Student: An aspartate on a loop, just past the end of a strand, marks this site on a bacterial rhodanese-related sulfurtransferase. The binder is a nanobody, numbered sequentially along its chain rather than by an antibody scheme.

Target: MSNLLTSLQNWYKSKCDGVWEHSYGIEIDTLDNPGWRVSLSGENNKKNINIFLERSDKNWVSIKADSNEFVAYGGIDNLDEMLHHALIWIKNEKIVLDD

Starting nanobody: EVQLLESGGGLVQPGGSLRLSCAASGFTFSFYGMSWVRQAPGKGPEWVSGINYIGDRIYYADSVQGRFTISRDNSKNTLYLQMNSLRAEDTAVYYCARTVHNGRSGLFYLVNSGSRGQGTLVTVSS

Co-folded model of the target and the binder:
Amino acid sequence: MSNLLTSLQNWYKSKCDGVWEHSYGIEIDTLDNPGWRVSLSGENNKKNINIFLERSDKNWVSIKADSNEFVAYGGIDNLDEMLHHALIWIKNEKIVLDD
Amino acid sequence: EVQLLESGGGLVQPGGSLRLSCAASGFTFSFYGMSWVRQAPGKGPEWVSGINYIGDRIYYADSVQGRFTISRDNSKNTLYLQMNSLRAEDTAVYYCARTVHNGRSGLFYLVNSGSRGQGTLVTVSS
């Protein structure tokens, strides 16, 4: 499996064009709960995601994404899971390919 | 399903007081910060106050600082807003919202929920 960090780096590299990176990007941040926040912005035509799972106070995710933006919050144990969902969102477009 | 039920609004004269309540269900209340957001007629939503998951970090918008007090009771899954010295510009529908908090920046982030109750109307009028 590809390294999640390498995949995020490749996504960011693919978006940078001298203009996009002045307004958009990726944020990974910590929260007081404790927990994580992951945000990716500046996309289009991506599928919606709306996931909310509580497993414990250290293990939960709240993920909301639309066509343009992915935002996830989660417990202290959930960074890898949140990044995995971000990469799924990056790869999934709304356009349905007909045969 | 996440539910947030606001109550305690009403008609009050300038200088008066109201106490709002927000009953929470469908999620583990003690995992999250909470905020009050208000929306005046014809205006966009305005963040009013936030409180972190255990209640030891509290923030207010400049417009309400010193007049409003946010609090929570995690044993009752309830958020409160004590509003004193009310002014006409405080007239709005008040909503509670589930948030998480970055104490370094002071920012509260809305957690995944399109769920917002009907709100509770506060009207401050002579």

How do they meet?

Tutor: The structures and binding effects, however plausible, are computed rather than measured. That aspartate, target D32, hydrogen-bonds to H101 and G103 in the binder's CDR3. Binder V100 and Y109 rest against target L31 and Y73, while CDR1 reaches target F52, E54, D57 and W60.

Student: Judge the first round's variant, with H101Y and N112R in CDR3: does binding drop?

Tutor: Yes, it is predicted to drop. Originally H101 bonds to target D32 and N112 lies against target K64, but the variant has no reliable placement. Arginine beside lysine might be repelled, though neither change is tested alone. The start remains the running best.

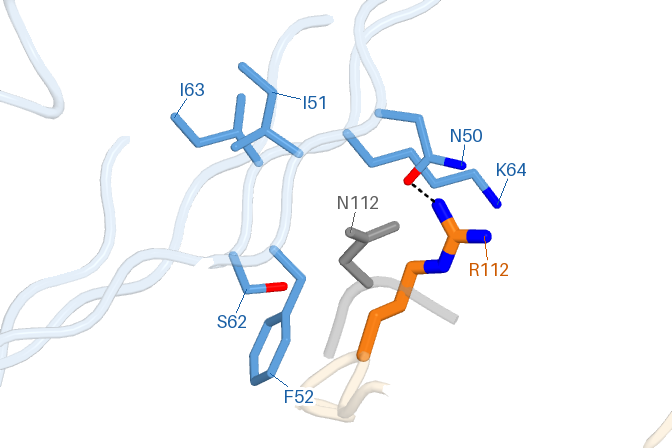
Binder N112R, with the old side chain gray and the new one orange, near target N50, F52, S62 and K64 in blue. These views use one predicted model apiece and draw its polar contacts as dashes; the text counts only contacts that most of the models share.

Student: Evaluate the effect of H101F and N112D on affinity.

Tutor: No discernible effect is predicted, so neither is kept. F101 preserves the backbone-to-backbone bond with target D32 and replaces histidine's other hydrogen bond with packing, suggesting that histidine itself is dispensable. Binder D112 only grazes target K64, despite their opposite charges.

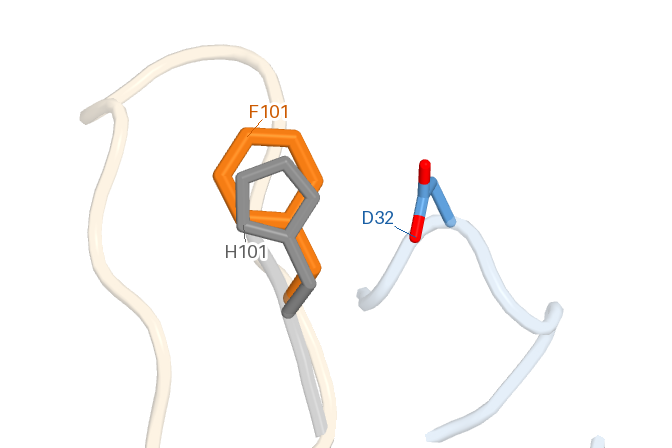
Binder H101F beside target D32.

Student: What happens to binding with F31M in CDR1 and G103P in CDR3?

Tutor: It likely goes up, making this the running best. Flexible M31 keeps phenylalanine's contacts with target N33, E54 and D57, and trades S56 for W60. P103 rests against target D32 where glycine made a backbone bond, and may stiffen the loop. Binder N52, Y53 and H101 also gain contacts with that aspartate. Either change could be responsible.

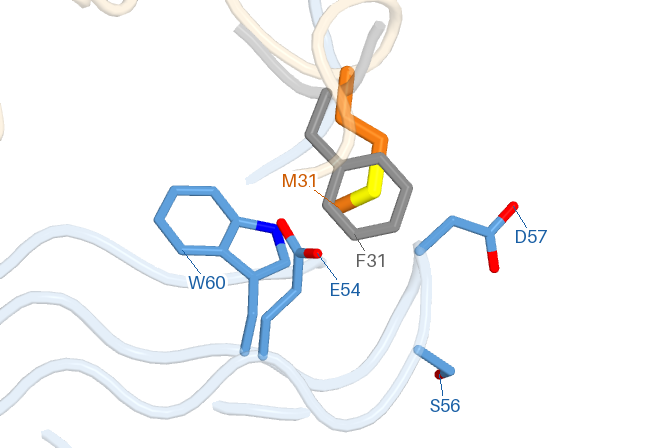
Binder F31M among target E54, S56, D57 and W60.

Student: Does binding drop with Y53Q in CDR2 and V100Q in CDR3?

Tutor: Yes, modelled binding drops, and both are discarded. Q53 exchanges tyrosine's packing against target D32 and N33 for a bond to the N33 backbone, and binder N52 loses its bond to D32. Q100 touches more of the target than valine does, but a polar amide may be poorly suited to the hydrophobic surface of target L31, W60 and Y73.

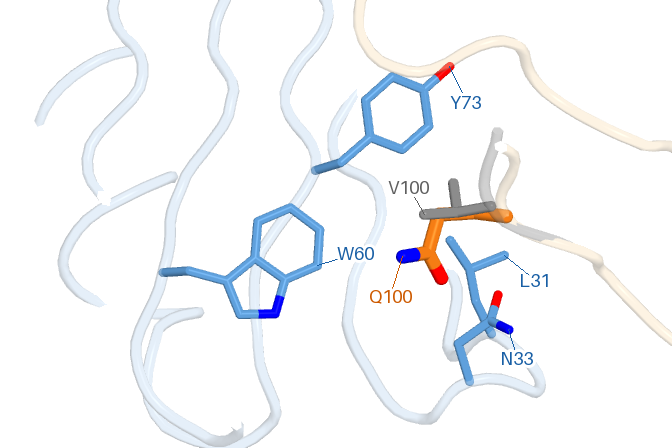
Binder V100Q among target L31, N33, W60 and Y73.

Student: How do V111A and S113G, late in CDR3, affect affinity?

Tutor: Predicted affinity decreases sharply, so the running best stands. Binder V111 only brushes target S62 and S113 has no lasting partner, while their replacements make only glancing contacts. That doesn't explain so large a loss; perhaps the smaller residues loosen the loop.

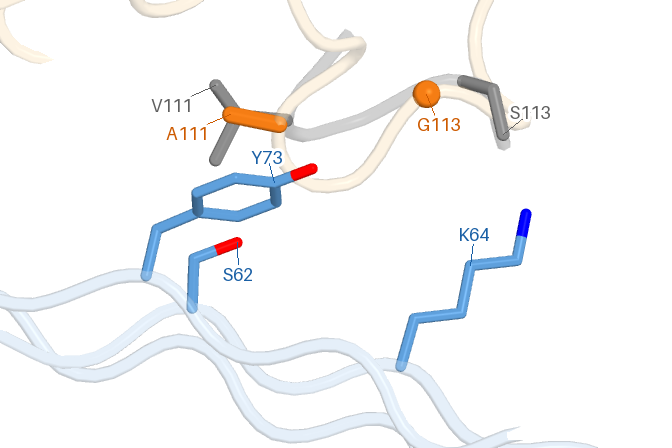
Binder V111A and S113G with target S62, K64 and Y73.

Student: What happens in the round with H101Y and P103Y?

Tutor: Binding likely goes far down, and the pair is dropped. Y101 keeps histidine's contacts with target D32, but Y103 loses proline's hold there. Binder R104 also loses its bond to the target T30 backbone, though N102 gains one, and binder Y109 leaves target L31. Removing proline may rearrange the loop, but that change isn't isolated.

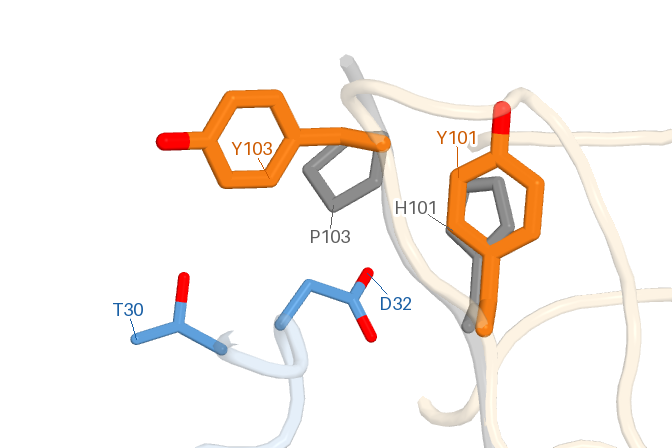
Binder H101Y and P103Y with target T30 and D32.

Student: Judge R98E with V111L, both in CDR3: does binding drop?

Tutor: No, it holds steady in the prediction, and the running best is unchanged. E98 gives up arginine's contact with target F52, while the longer L111 reaches target Y73 and binder Y32 regains F52. These losses and gains may cancel.

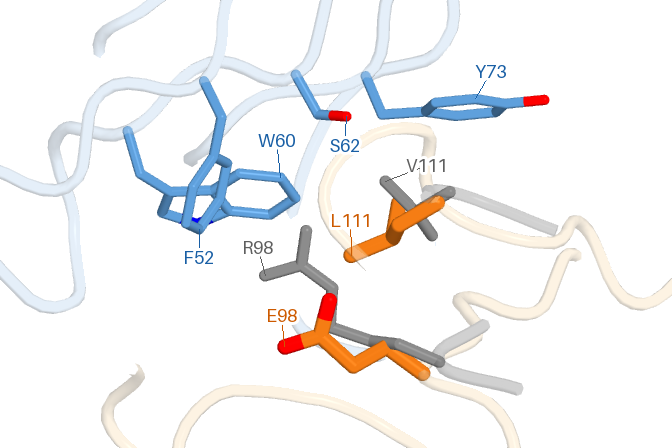
Binder V111L and R98E with target F52, W60, S62 and Y73.

Student: Evaluate V100N together with Y109G.

Tutor: Computed affinity decreases greatly, with no dependable bound arrangement, so neither stays. In the running best, V100 and Y109 both cover target L31 and Y73, and Y109 also meets target R37. A polar asparagine and the loss of a whole ring probably dismantle that packing.

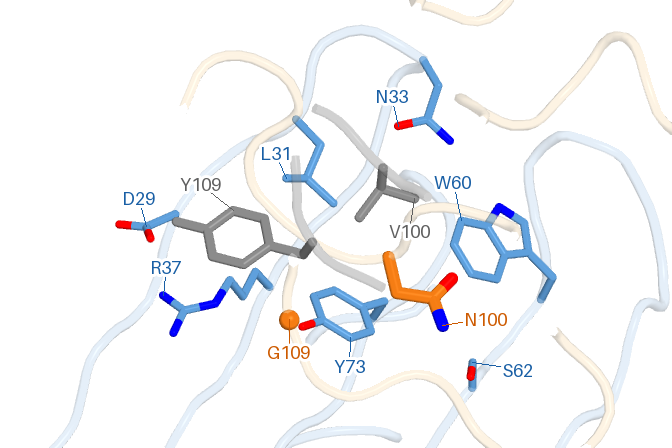
Binder V100N and Y109G, laid onto the earlier design's pose, near target L31, R37, W60 and Y73.

Student: What happens to binding with Y53D and V111A?

Tutor: It likely falls a long way, and the running best stays. The variant's position is uncertain, but aspartate would bring negative charge to where Y53 lies against target D32, inviting repulsion. V111A also features in an earlier large loss, so it may share the blame.

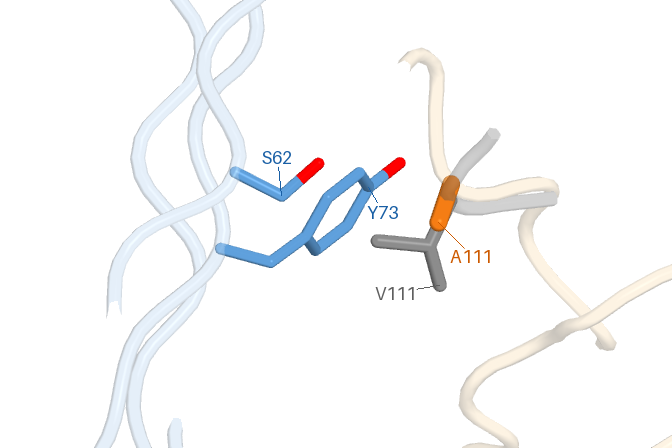
Binder V111A, laid onto the earlier design's pose, near target S62 and Y73.

Student: Does binding drop with M31Y and Y109V?

Tutor: Yes, it is expected to drop steeply, and both are set aside. No trustworthy complex emerges. Valine probably cannot span target L31, R37 and Y73 as Y109 does. Tyrosine might crowd methionine's place by target D57 and W60, although the starting design accommodates a ring there.

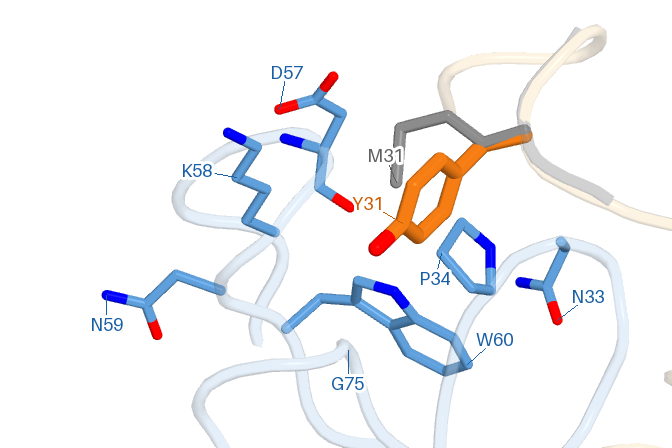
Binder M31Y, laid onto the earlier design's pose, near target N33, P34, D57 and W60.

Student: What is the effect on affinity of F27L and Y32R in CDR1?

Tutor: None is discernible in the prediction, so neither carries forward. R32 forms salt bridges with target E54 and D57, replacing tyrosine's hydrogen bond to E54 and packing against W60. L27 loses a faint touch on target E54, and binder M31 loses its bond to target N33. The new charge pairs may merely repay what is lost.

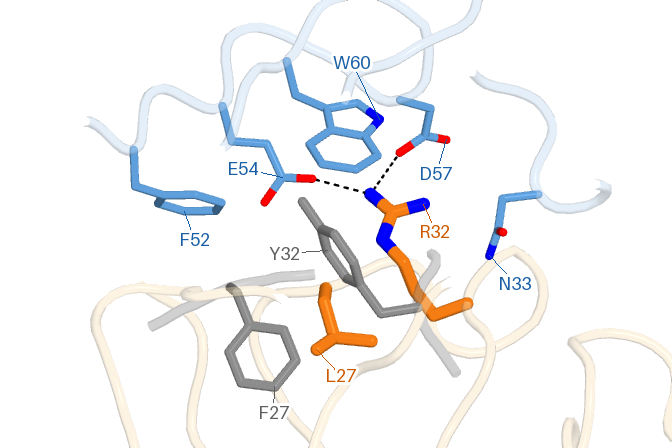
Binder Y32R and F27L with target F52, E54, D57 and W60.

Student: What happens with Y53S and, in CDR3, N102T?

Tutor: Binding likely goes down, leaving the running best in place. Serine loses tyrosine's packing against target D32 and N33, while T102, like asparagine, only skims target D29 to L31. Binder M31, Y32 and R104 each lose a contact too, suggesting a wider shift.

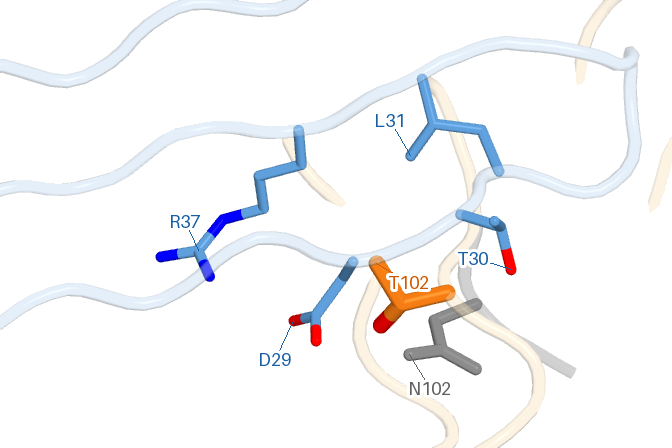
Binder N102T near target D29, T30, L31 and R37.

Student: Judge Y53T with G114S, at the end of CDR3: does binding drop?

Tutor: No, predicted binding climbs, and this becomes the running best. The contacts don't explain it. T53 only brushes target D32 and N33, S114 has no more of a partner than glycine does, and binder Y109 loses target L31. Still, the ring at position 53 appears dispensable, so its removal alone is an unlikely explanation for the earlier losses.

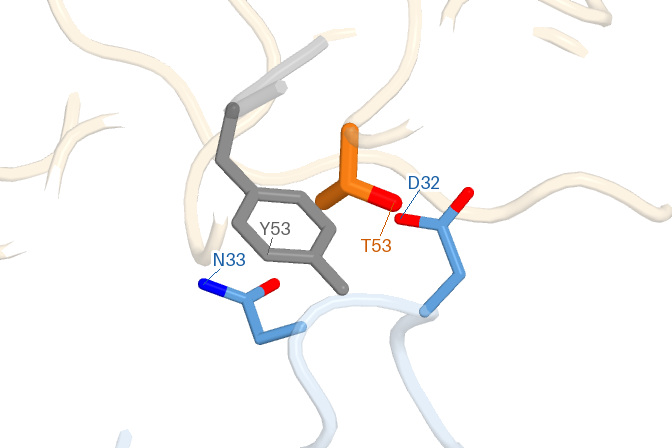
Binder Y53T beside target D32 and N33.

Student: Evaluate the effect of P103N and Y109K.

Tutor: Modelled affinity decreases heavily, with no credible placement, and neither is kept. The changes remove the proline against target D32 and the ring against target R37 and Y73. Lysine may also be repelled by that arginine.

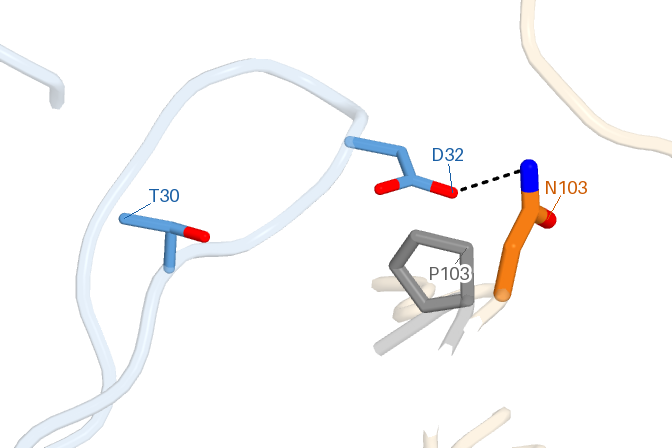
Binder P103N near target T30 and D32.

Student: What happens to binding with T53R and S113E?

Tutor: It likely goes up, giving a new running best. R53 reaches further than threonine, lying against target N33 and bonding to its backbone. Where serine has no steady partner, E113 packs against target K64 and forms a salt bridge with it. Both look helpful, though Q53 makes a similar bond in a losing variant.

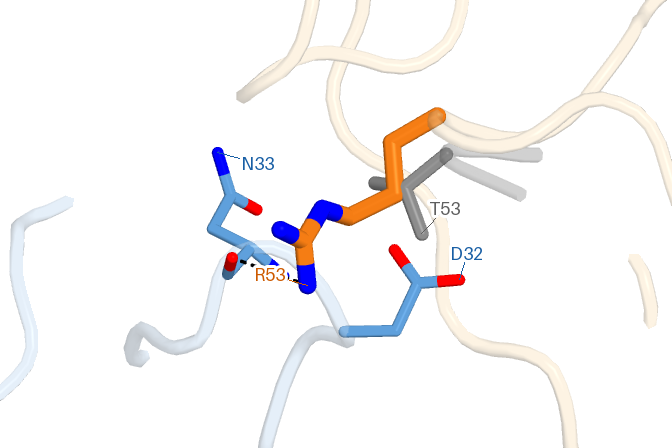
Binder T53R beside target D32 and N33.

Student: Does binding drop with N102D and E113Y?

Tutor: Yes, it is predicted to drop sharply, so both are rejected. D102 puts a negative charge near target D29, where asparagine is neutral. Y113 still touches target K64 but cannot form the salt bridge, and binder R98 loses its own with target E54. Poorer charge matching is the probable cause.

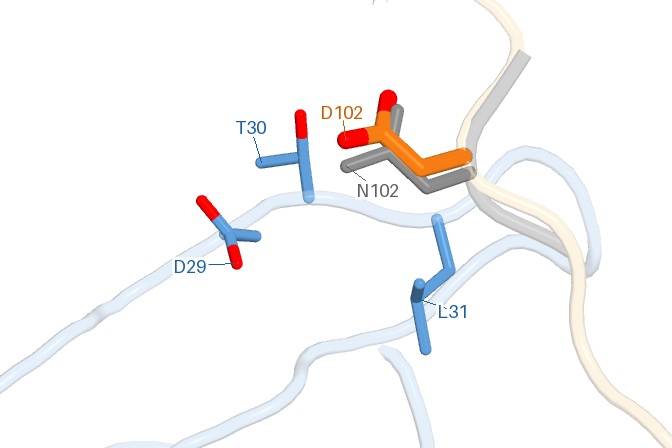
Binder N102D near target D29, T30 and L31.

Student: Which design comes out best overall?

Tutor: The one carrying F31M, Y53R, G103P, S113E and G114S, which is predicted to bind far better than the start.

Final nanobody: EVQLLESGGGLVQPGGSLRLSCAASGFTFSMYGMSWVRQAPGKGPEWVSGINRIGDRIYYADSVQGRFTISRDNSKNTLYLQMNSLRAEDTAVYYCARTVHNPRSGLFYLVNESSRGQGTLVTVSS

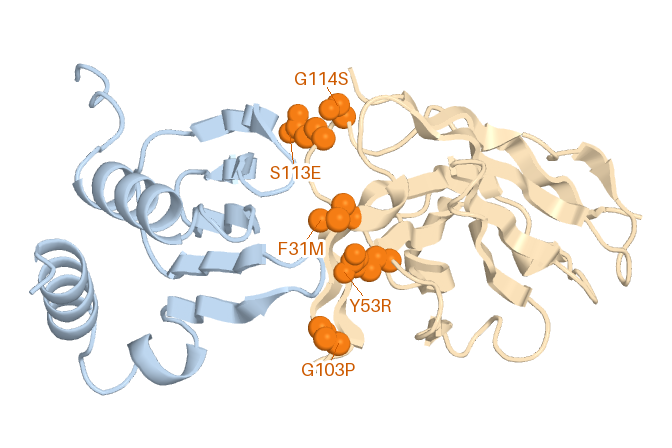
The final complex, with the target pale blue, the binder pale orange and side chains that differ from the start as orange spheres.

Student: What does this target want from a binder?

Tutor: The predictions favor a hydrophobic center, with binder V100 against target L31, W60 and Y73, and aromatic Y109 against target R37 and Y73. At target D32, they favor a backbone bond from binder position 101 and compact P103, with R104 bonding to target T30 and the long R53 reaching target N33. In CDR1, T28 and M31 meet target D57, while Y32 links target E54 and W60. Opposite charges complete the interface: binder R98 with target E54, and binder E113 with target K64.

They disfavor polar amides at binder position 100, replacing the ring at 109, alanine at 111, and acids at 53 or 102, next to the target's aspartates. Extra salt bridges do not guarantee a predicted gain, and because the changes come in pairs, each preference for a single residue remains an inference.